The target was the transcription factor Pcc1 from unclassified Candidatus Heimdallarchaeota.

Target sequence: MISHESSFKMVIECKNSEIAQIISKSLEPENKQVDKNTTISMQVEDHKLIVQLESSSSVSTIRNTIDDIISTISTVESVYKSVKS

Starting nanobody (VHH) binder, numbered sequentially: QVQLQESGGGLVQAGGSLRLSCAASEHLNSLYTLGWFRQAPGKEREFVAAILVVFGSTYYADSVKGRFTISRDNAKRTQYLQMSSLKPEDTAVYYCAADEVISLDPERLEYAYWGQGTQVTVSS

Backbone model:
Amino acid sequence: MISHESSFKMVIECKNSEIAQIISKSLEPENKQVDKNTTISMQVEDHKLIVQLESSSSVSTIRNTIDDIISTISTVESVYKSVKS
Amino acid sequence: QVQLQESGGGLVQAGGSLRLSCAASEHLNSLYTLGWFRQAPGKEREFVAAILVVFGSTYYADSVKGRFTISRDNAKRTQYLQMSSLKPEDTAVYYCAADEVISLDPERLEYAYWGQGTQVTVSS
């Protein structure tokens, strides 16, 4: 049984649940590419996306994973902002 | 408890400028959405500006776009609202706000933390 050393939680409030689901789907490739010592879980609750990461990996590996998640969300935010809903 | 404190308000002539500051009393790990709101007497509180700390994205109400600039200094735990080309219609109590949530719709976010407000009065 592998014990996790670090945890991270991020809540993203979206305009509606459809956008939260789009971001969740956009993050699925990131979830499949994490190392074996890292677990990413995502839940959509109404218009909020909750992202949780637990890892016993190195600080640099965890930071890279978090940066990838942030980059994906930032891309979606840019598209959403430019379309004006 | 996070406490927000505004400063920099005052009386200014139309066409003038002011910079409002908002300092957080404690360092919180994750104040990701920062905002400014204002309320004139007899009116509902309205959105002015917001910044998403991680992304750097800024949002402005149409009535202030091009005249106001929101920014932050993470090292000082301080956010700013630079106001230029001020009009009598900008007269209001200005409130800073913050939340630990990353909001993709920061105009409509129900912010968790609020300052007590600072008065801005623009004379004609």

All structures and binding effects were computed, and experiments might show otherwise.

When Ser57Tyr, Ile102Trp and Ser103Asn were made in the starting binder, predicted binding fell sharply. Ser57 in CDR2 had hydrogen-bonded to target Glu77, while Ile102 in CDR3 had paired its backbone with target Val11 and Glu13 and packed against Ile12. The variant could not be placed reliably, possibly because the aromatic rings crowded these sites. The starting design remained the template for further mutations.

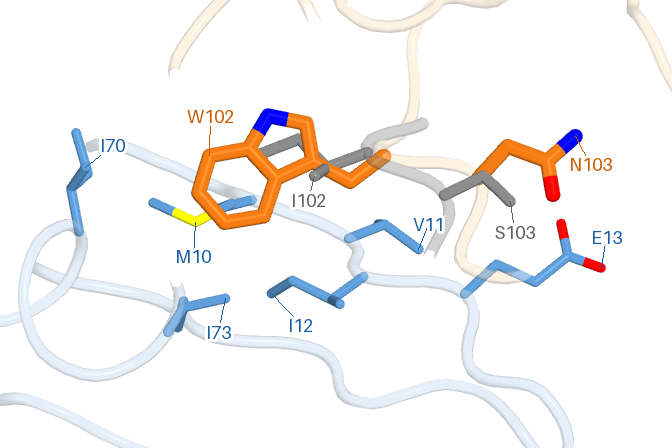
Ile102Trp and Ser103Asn overlaid on the template pose near target Met10 to Glu13, with old side chains gray, new ones orange and target residues blue. These views use one predicted model apiece and draw its polar contacts as dashes; the text counts only contacts that most of the models share.

Leu104Val merited a look, because it was predicted to impair binding severely. Leu104 in CDR3 had rested against target Ile12, Cys14 and Glu77, with backbone hydrogen bonding to Glu13. No dependable complex emerged with valine, whose shorter, β-branched side chain probably filled this site poorly.

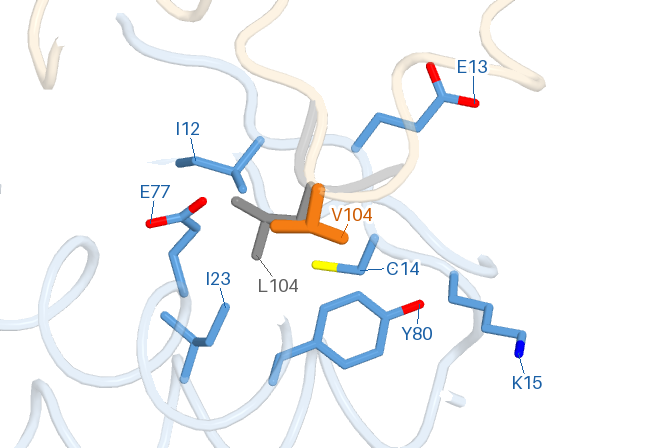
Leu104Val overlaid on the template pose near target Ile12, Cys14 and Glu77.

Leu28Ile, Phe55Leu and Val101Leu together appeared beneficial to predicted binding. Binder position 28, in CDR1, made no lasting contact before or after. Of target Ile70, Ile73, Ser74 and Glu77, all contacted by Phe55 in CDR2, Leu55 kept only Ser74. Leu101 in CDR3 kept target Val11 but lost Glu13, and binder Leu104 gained target Ile73. These contacts did not readily explain the improvement. The variant became the template.

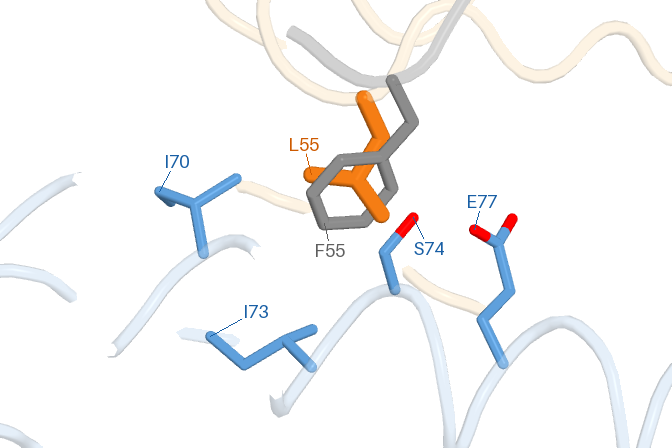
Phe55Leu beside target Ile70, Ile73, Ser74 and Glu77.

Applied to this template, Leu55Phe, Leu101Val and Ser103Arg were predicted to be detrimental to binding. The two reversions restored broader packing, and Arg103 replaced serine's hydrogen bond to target Glu13 with a salt bridge. However, binder Leu104 lost target Ile73, binder Asp105 lost target Lys15, and binder Glu110 came close to the like-charged target Glu13. These costs may have outweighed the gains, and the template was kept.

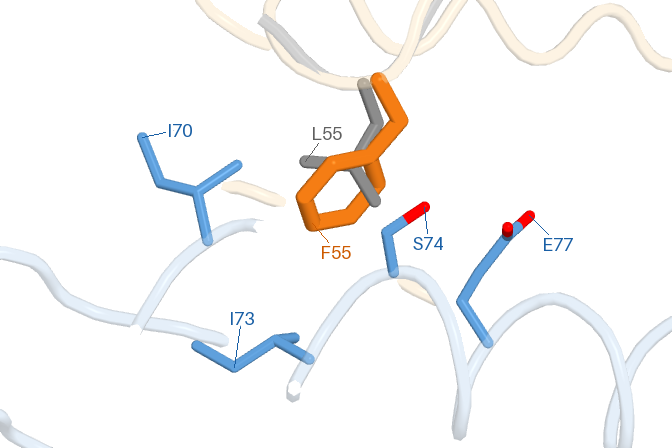
Leu55Phe beside target Ile70, Ile73, Ser74 and Glu77.

Once Ile102His and Leu109Val were introduced, the nanobody became a much weaker binder in the model, with no well-defined orientation. In the template's CDR3, Ile102 had packed against target Met10 and Ile12, and Leu109 against target Glu13. A polar imidazole may have suited the hydrophobic strand residues poorly, although its effect was not isolated.

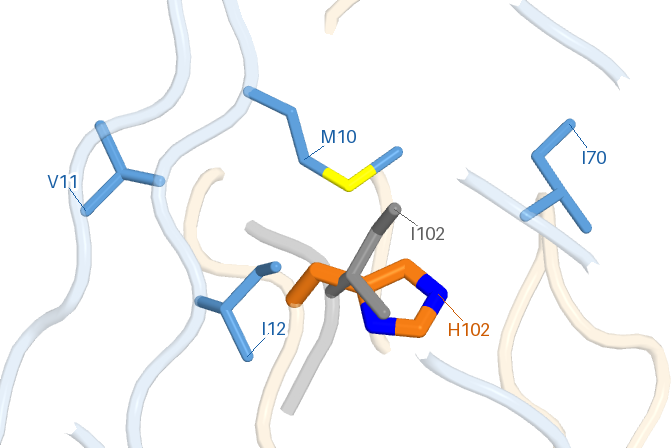
Ile102His beside target Met10, Val11, Ile12 and Ile70.

When Val54Leu was made, predicted binding rose sharply. This CDR2 position packed against target Ile70 before and after, while the neighboring binder Leu55 gained contacts with target Ile70 and Glu77. The longer aliphatic side chain may have seated the loop better against the helix. This variant became the template.

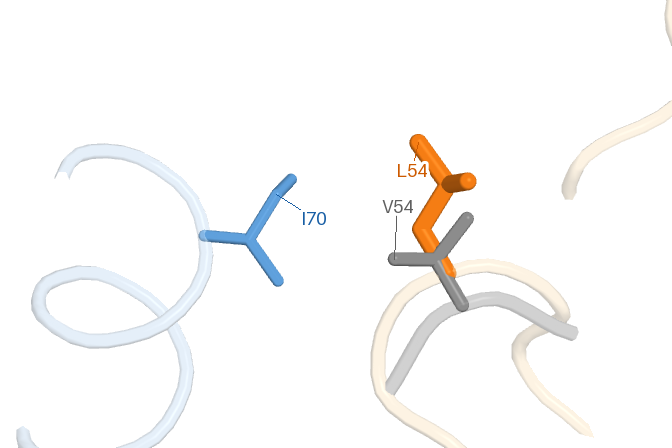
Val54Leu beside target Ile70.

Leu52Phe was notable for greatly impairing predicted binding. Leu52 in CDR2 had only grazed target Glu77, so lost contact hardly explained why the variant found no reliable binding mode. The ring may have crowded the loop.

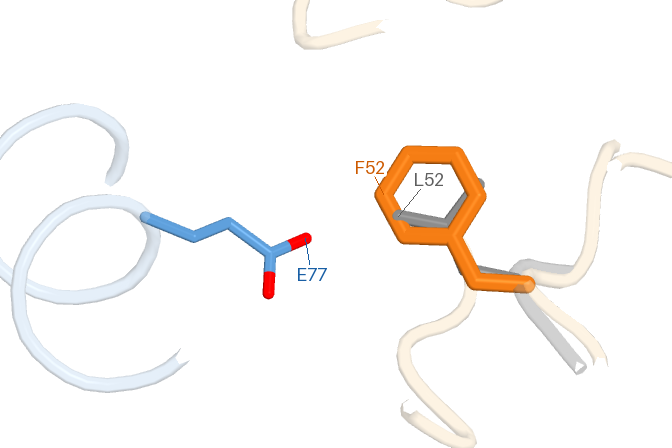
Leu52Phe overlaid on the template pose near target Glu77.

Tyr32Thr with Leu55Ile appeared highly detrimental to predicted binding, leaving the complex poorly defined. Tyr32 in CDR1 had only brushed target Phe8, whereas Leu55 had lain against target Ile70, Ser74 and Glu77. Branching nearer the backbone may have spoiled that fit, but the threonine could also have contributed.

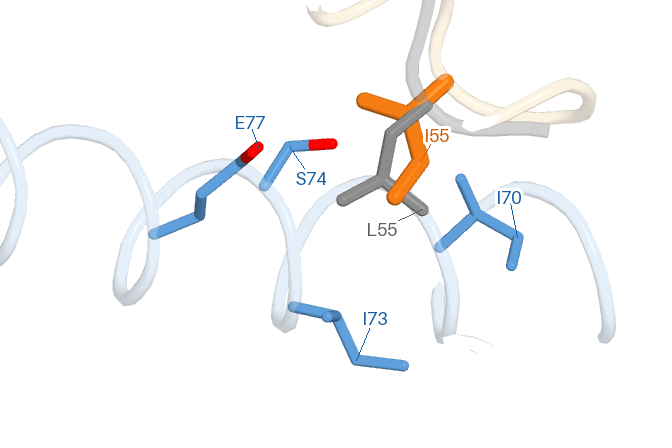
Leu55Ile overlaid on the template pose near target Ile70, Ser74 and Glu77.

Applied together, Ser57Asp, Tyr59Glu and Leu104Phe were predicted to be very damaging to binding, and no trustworthy placement resulted. Ser57 and Tyr59 in CDR2 had both hydrogen-bonded to target Glu77, which carboxylates would be expected to repel. Phenylalanine may also have been too bulky for the leucine's site between target Ile12, Cys14 and Ile73.

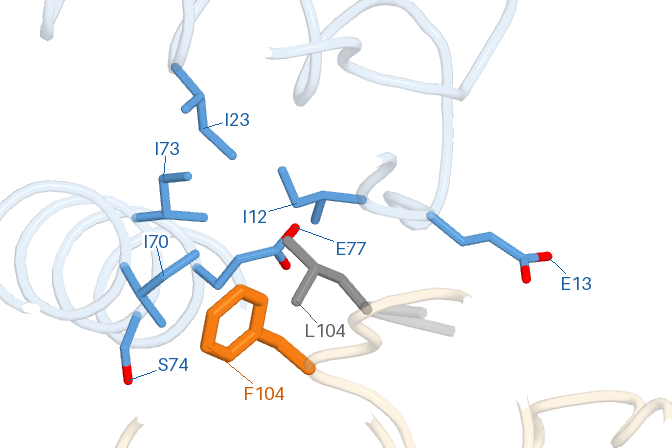
Leu104Phe beside target Ile12, Ile73 and Glu77.

Once Tyr59Leu and Ser103Leu were introduced, modelled binding became far weaker and the binder's position uncertain. Each mutation removed a hydroxyl that had bonded to a target glutamate, Glu77 for Tyr59 and Glu13 for Ser103. Leucine could replace neither bond, which plausibly accounted for the loss.

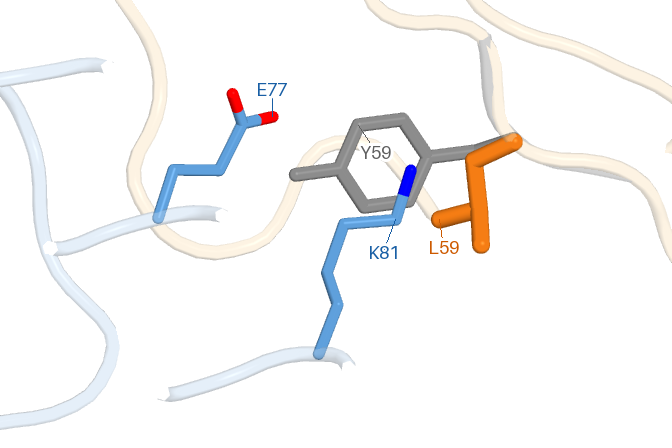
Tyr59Leu overlaid on the template pose near target Glu77 and Lys81.

When Leu54Pro and Leu55Phe were made, predicted binding dropped steeply and no consistent complex formed. Both leucines had packed against target Ile70. Proline restricts the backbone and phenylalanine adds bulk, so either might have distorted the tip of CDR2.

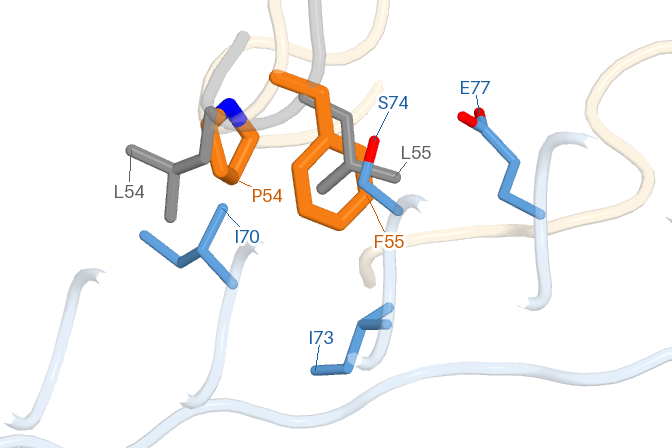
Leu54Pro and Leu55Phe beside target Ile70, Ile73, Ser74 and Glu77.

Leu52Asn, Leu55His and Ser57His drew attention because together they greatly impaired predicted binding. The binder's arrangement on the target was unresolved. Polar side chains replaced two CDR2 leucines, including one lying against target Ile70, and a ring replaced the small hydroxyl partner of target Glu77. Any of these changes could have been responsible.

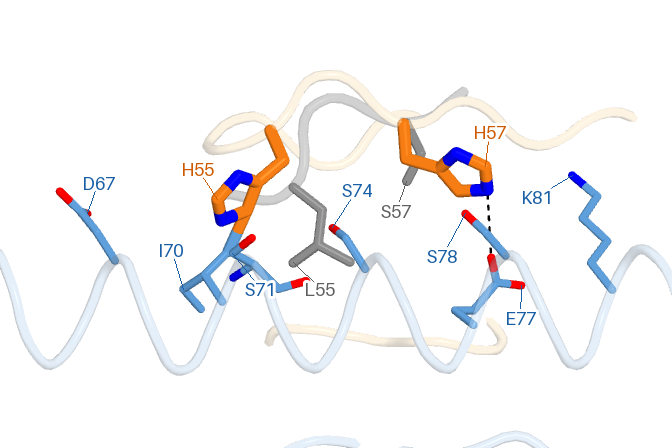
Leu55His and Ser57His beside target Ile70, Ser74 and Glu77.

Tyr59Glu with Leu109Tyr appeared strongly detrimental to modelled binding, and the variant did not dock convincingly. Binder Leu109 had made only marginal contact with target Glu13, whereas Tyr59 had bonded to target Glu77 and packed against Lys81. Exchanging that tyrosine for an acid seemed the likelier cause.

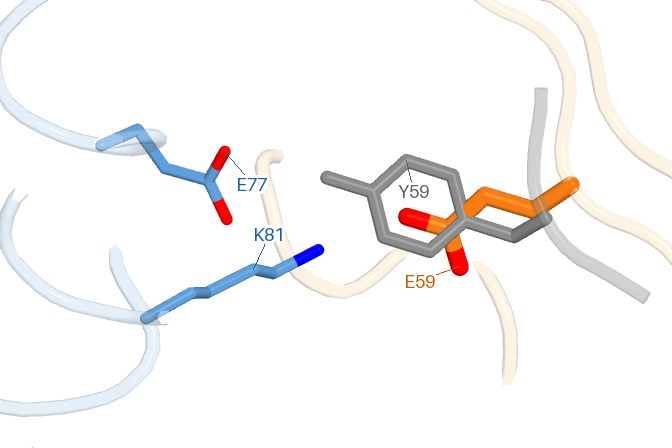
Tyr59Glu beside target Glu77 and Lys81.

Applied to the same template, Leu52Phe, Tyr59Arg and Leu109Glu were predicted to harm binding severely, with no reliable complex obtained. Binder Arg59 might have paired with target Glu77 but been repelled by Lys81, and binder Glu109 put an acid at a position near target Glu13. Leu52Phe had already caused a large loss alone, so the other mutations could not be judged.

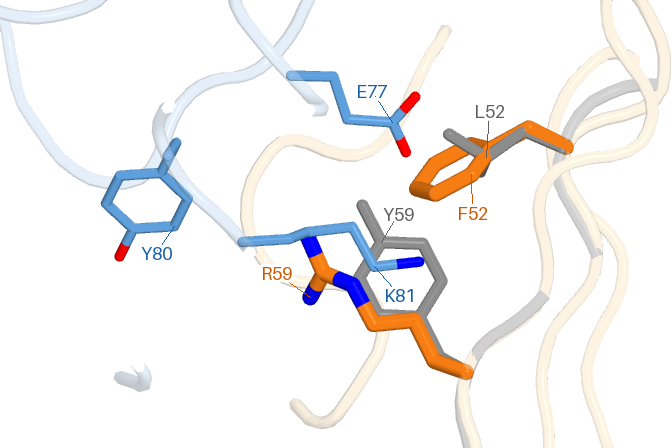
Tyr59Arg and Leu52Phe overlaid on the template pose near target Glu77, Tyr80 and Lys81.

Once Leu55Phe was introduced alone, the nanobody became a far weaker predicted binder, without a dependable orientation. Phenylalanine had packed against the helix around target Ile70 and Ser74 when binder position 54 was valine. Its fit therefore seemed to depend on context, with Leu54 perhaps leaving too little room for the ring.

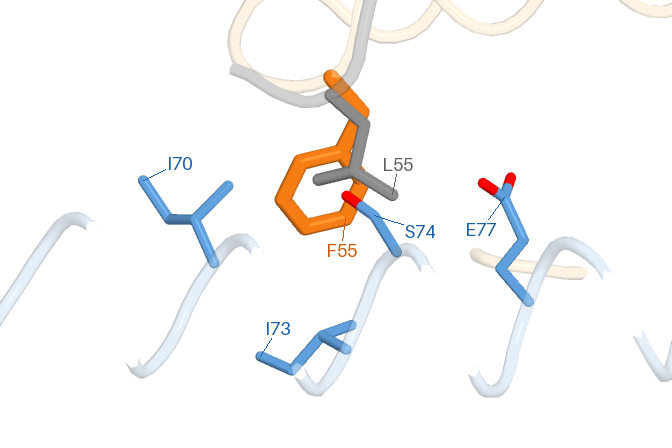
Leu55Phe beside target Ile70, Ile73, Ser74 and Glu77.

When Thr58Ser and Leu104Ile were made, predicted binding decreased greatly. Ser58 in CDR2 preserved the backbone hydrogen bond to target Lys81. Ile104 retained backbone pairing with target Glu13 and packing on Cys14 and Glu77, but lost Ile12 and Ile73. Together with the valine result, this suggested that β-branched residues could not reproduce leucine's hydrophobic fit.

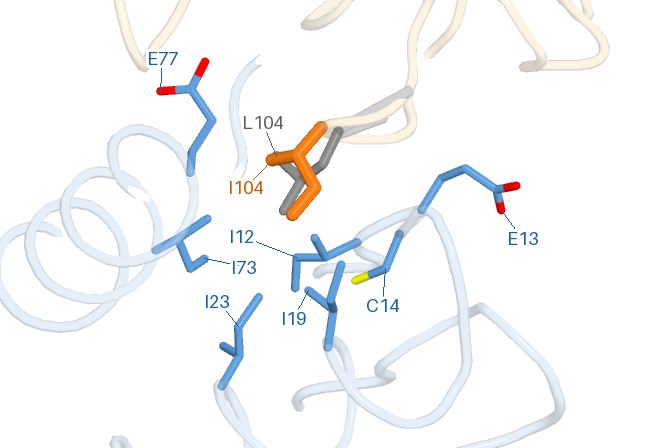
Leu104Ile beside target Ile12, Cys14, Ile73 and Glu77.

Leu55Asp was of interest because it markedly impaired predicted binding, leaving no credible binding mode. It put a negative charge where leucine had contacted target Ile70, Ser74 and Glu77, probably sacrificing hydrophobic packing while repelling the glutamate.

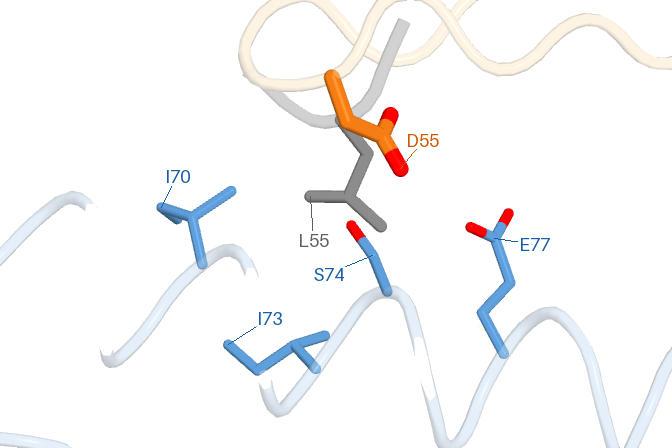
Leu55Asp overlaid on the template pose near target Ile70, Ser74 and Glu77.

Tyr32Phe, Leu54Ile and Leu55Ile appeared very detrimental to computed binding, and the complex was again ill-defined. Binder position 32 had scarcely reached target Phe8, while both leucines had rested on target Ile70. Since isoleucine is similarly hydrophobic, side-chain shape may have mattered, although no mutation was isolated.

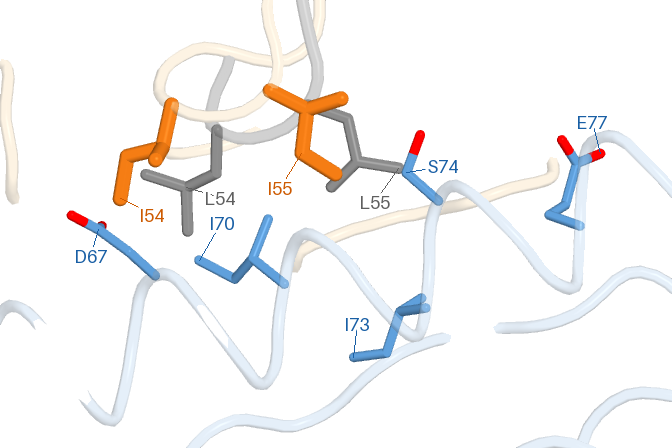
Leu54Ile and Leu55Ile beside target Ile70, Ile73, Ser74 and Glu77.

Applied to the template, Val53Thr and Asp99Lys were predicted to be beneficial for binding. Position 53 in CDR2 made no lasting contact either way. In CDR3, Lys99 formed a salt bridge with target Glu13, where aspartate had lacked a steady partner. Binder Arg108 gained packing on target Glu13 and a hydrogen bond to the Lys15 backbone, and no longer faced the charge of Lys15. Better charge pairing was a plausible explanation, although the mutations were not tested separately. Both were retained.

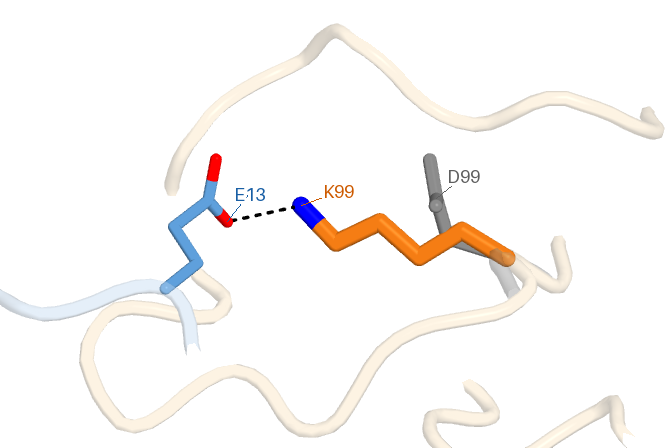
Asp99Lys beside target Glu13.

This variant was the best overall, with a confidently modelled interface and far better predicted binding than the starting design. It carried Leu28Ile, Val53Thr, Val54Leu, Phe55Leu, Asp99Lys and Val101Leu.

Final sequence: QVQLQESGGGLVQAGGSLRLSCAASEHINSLYTLGWFRQAPGKEREFVAAILTLLGSTYYADSVKGRFTISRDNAKRTQYLQMSSLKPEDTAVYYCAAKELISLDPERLEYAYWGQGTQVTVSS

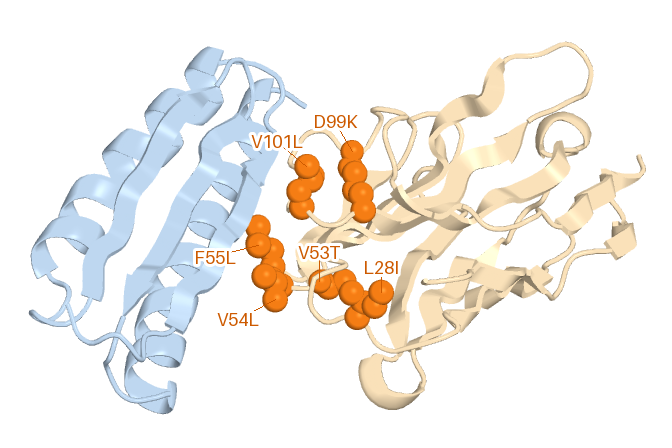
The final complex, with the target pale blue, the binder pale orange and side chains differing from the start shown as orange spheres.

The predictions favored a binder that held the target's helix with CDR2 and its strand with CDR3. On the helix, they favored binder leucines at 54 and 55 against target Ile70, with Leu55 also covering Ile73 and Ser74. Binder Ser57 and Tyr59 supplied hydroxyls to target Glu77, and the backbone of Thr58 bonded to target Lys81. On the strand, binder Ile102 and Leu104 combined backbone pairing with hydrophobic packing across target Met10, Ile12 and Cys14, and Leu104 also reached the helix. Target Glu13 was best met by hydrogen-bonding binder Ser103 and positively charged Lys99, although a salt bridge alone did not ensure improvement.

The clearest changes to avoid, each tested alone, were phenylalanine at binder position 52, aspartate at 55, phenylalanine at 55 beside Leu54, and valine at 104. Combined mutations gave less direct evidence against isoleucine at 55 or 104, rings at 102, and replacing Ser57 or Tyr59, including with acids facing target Glu77.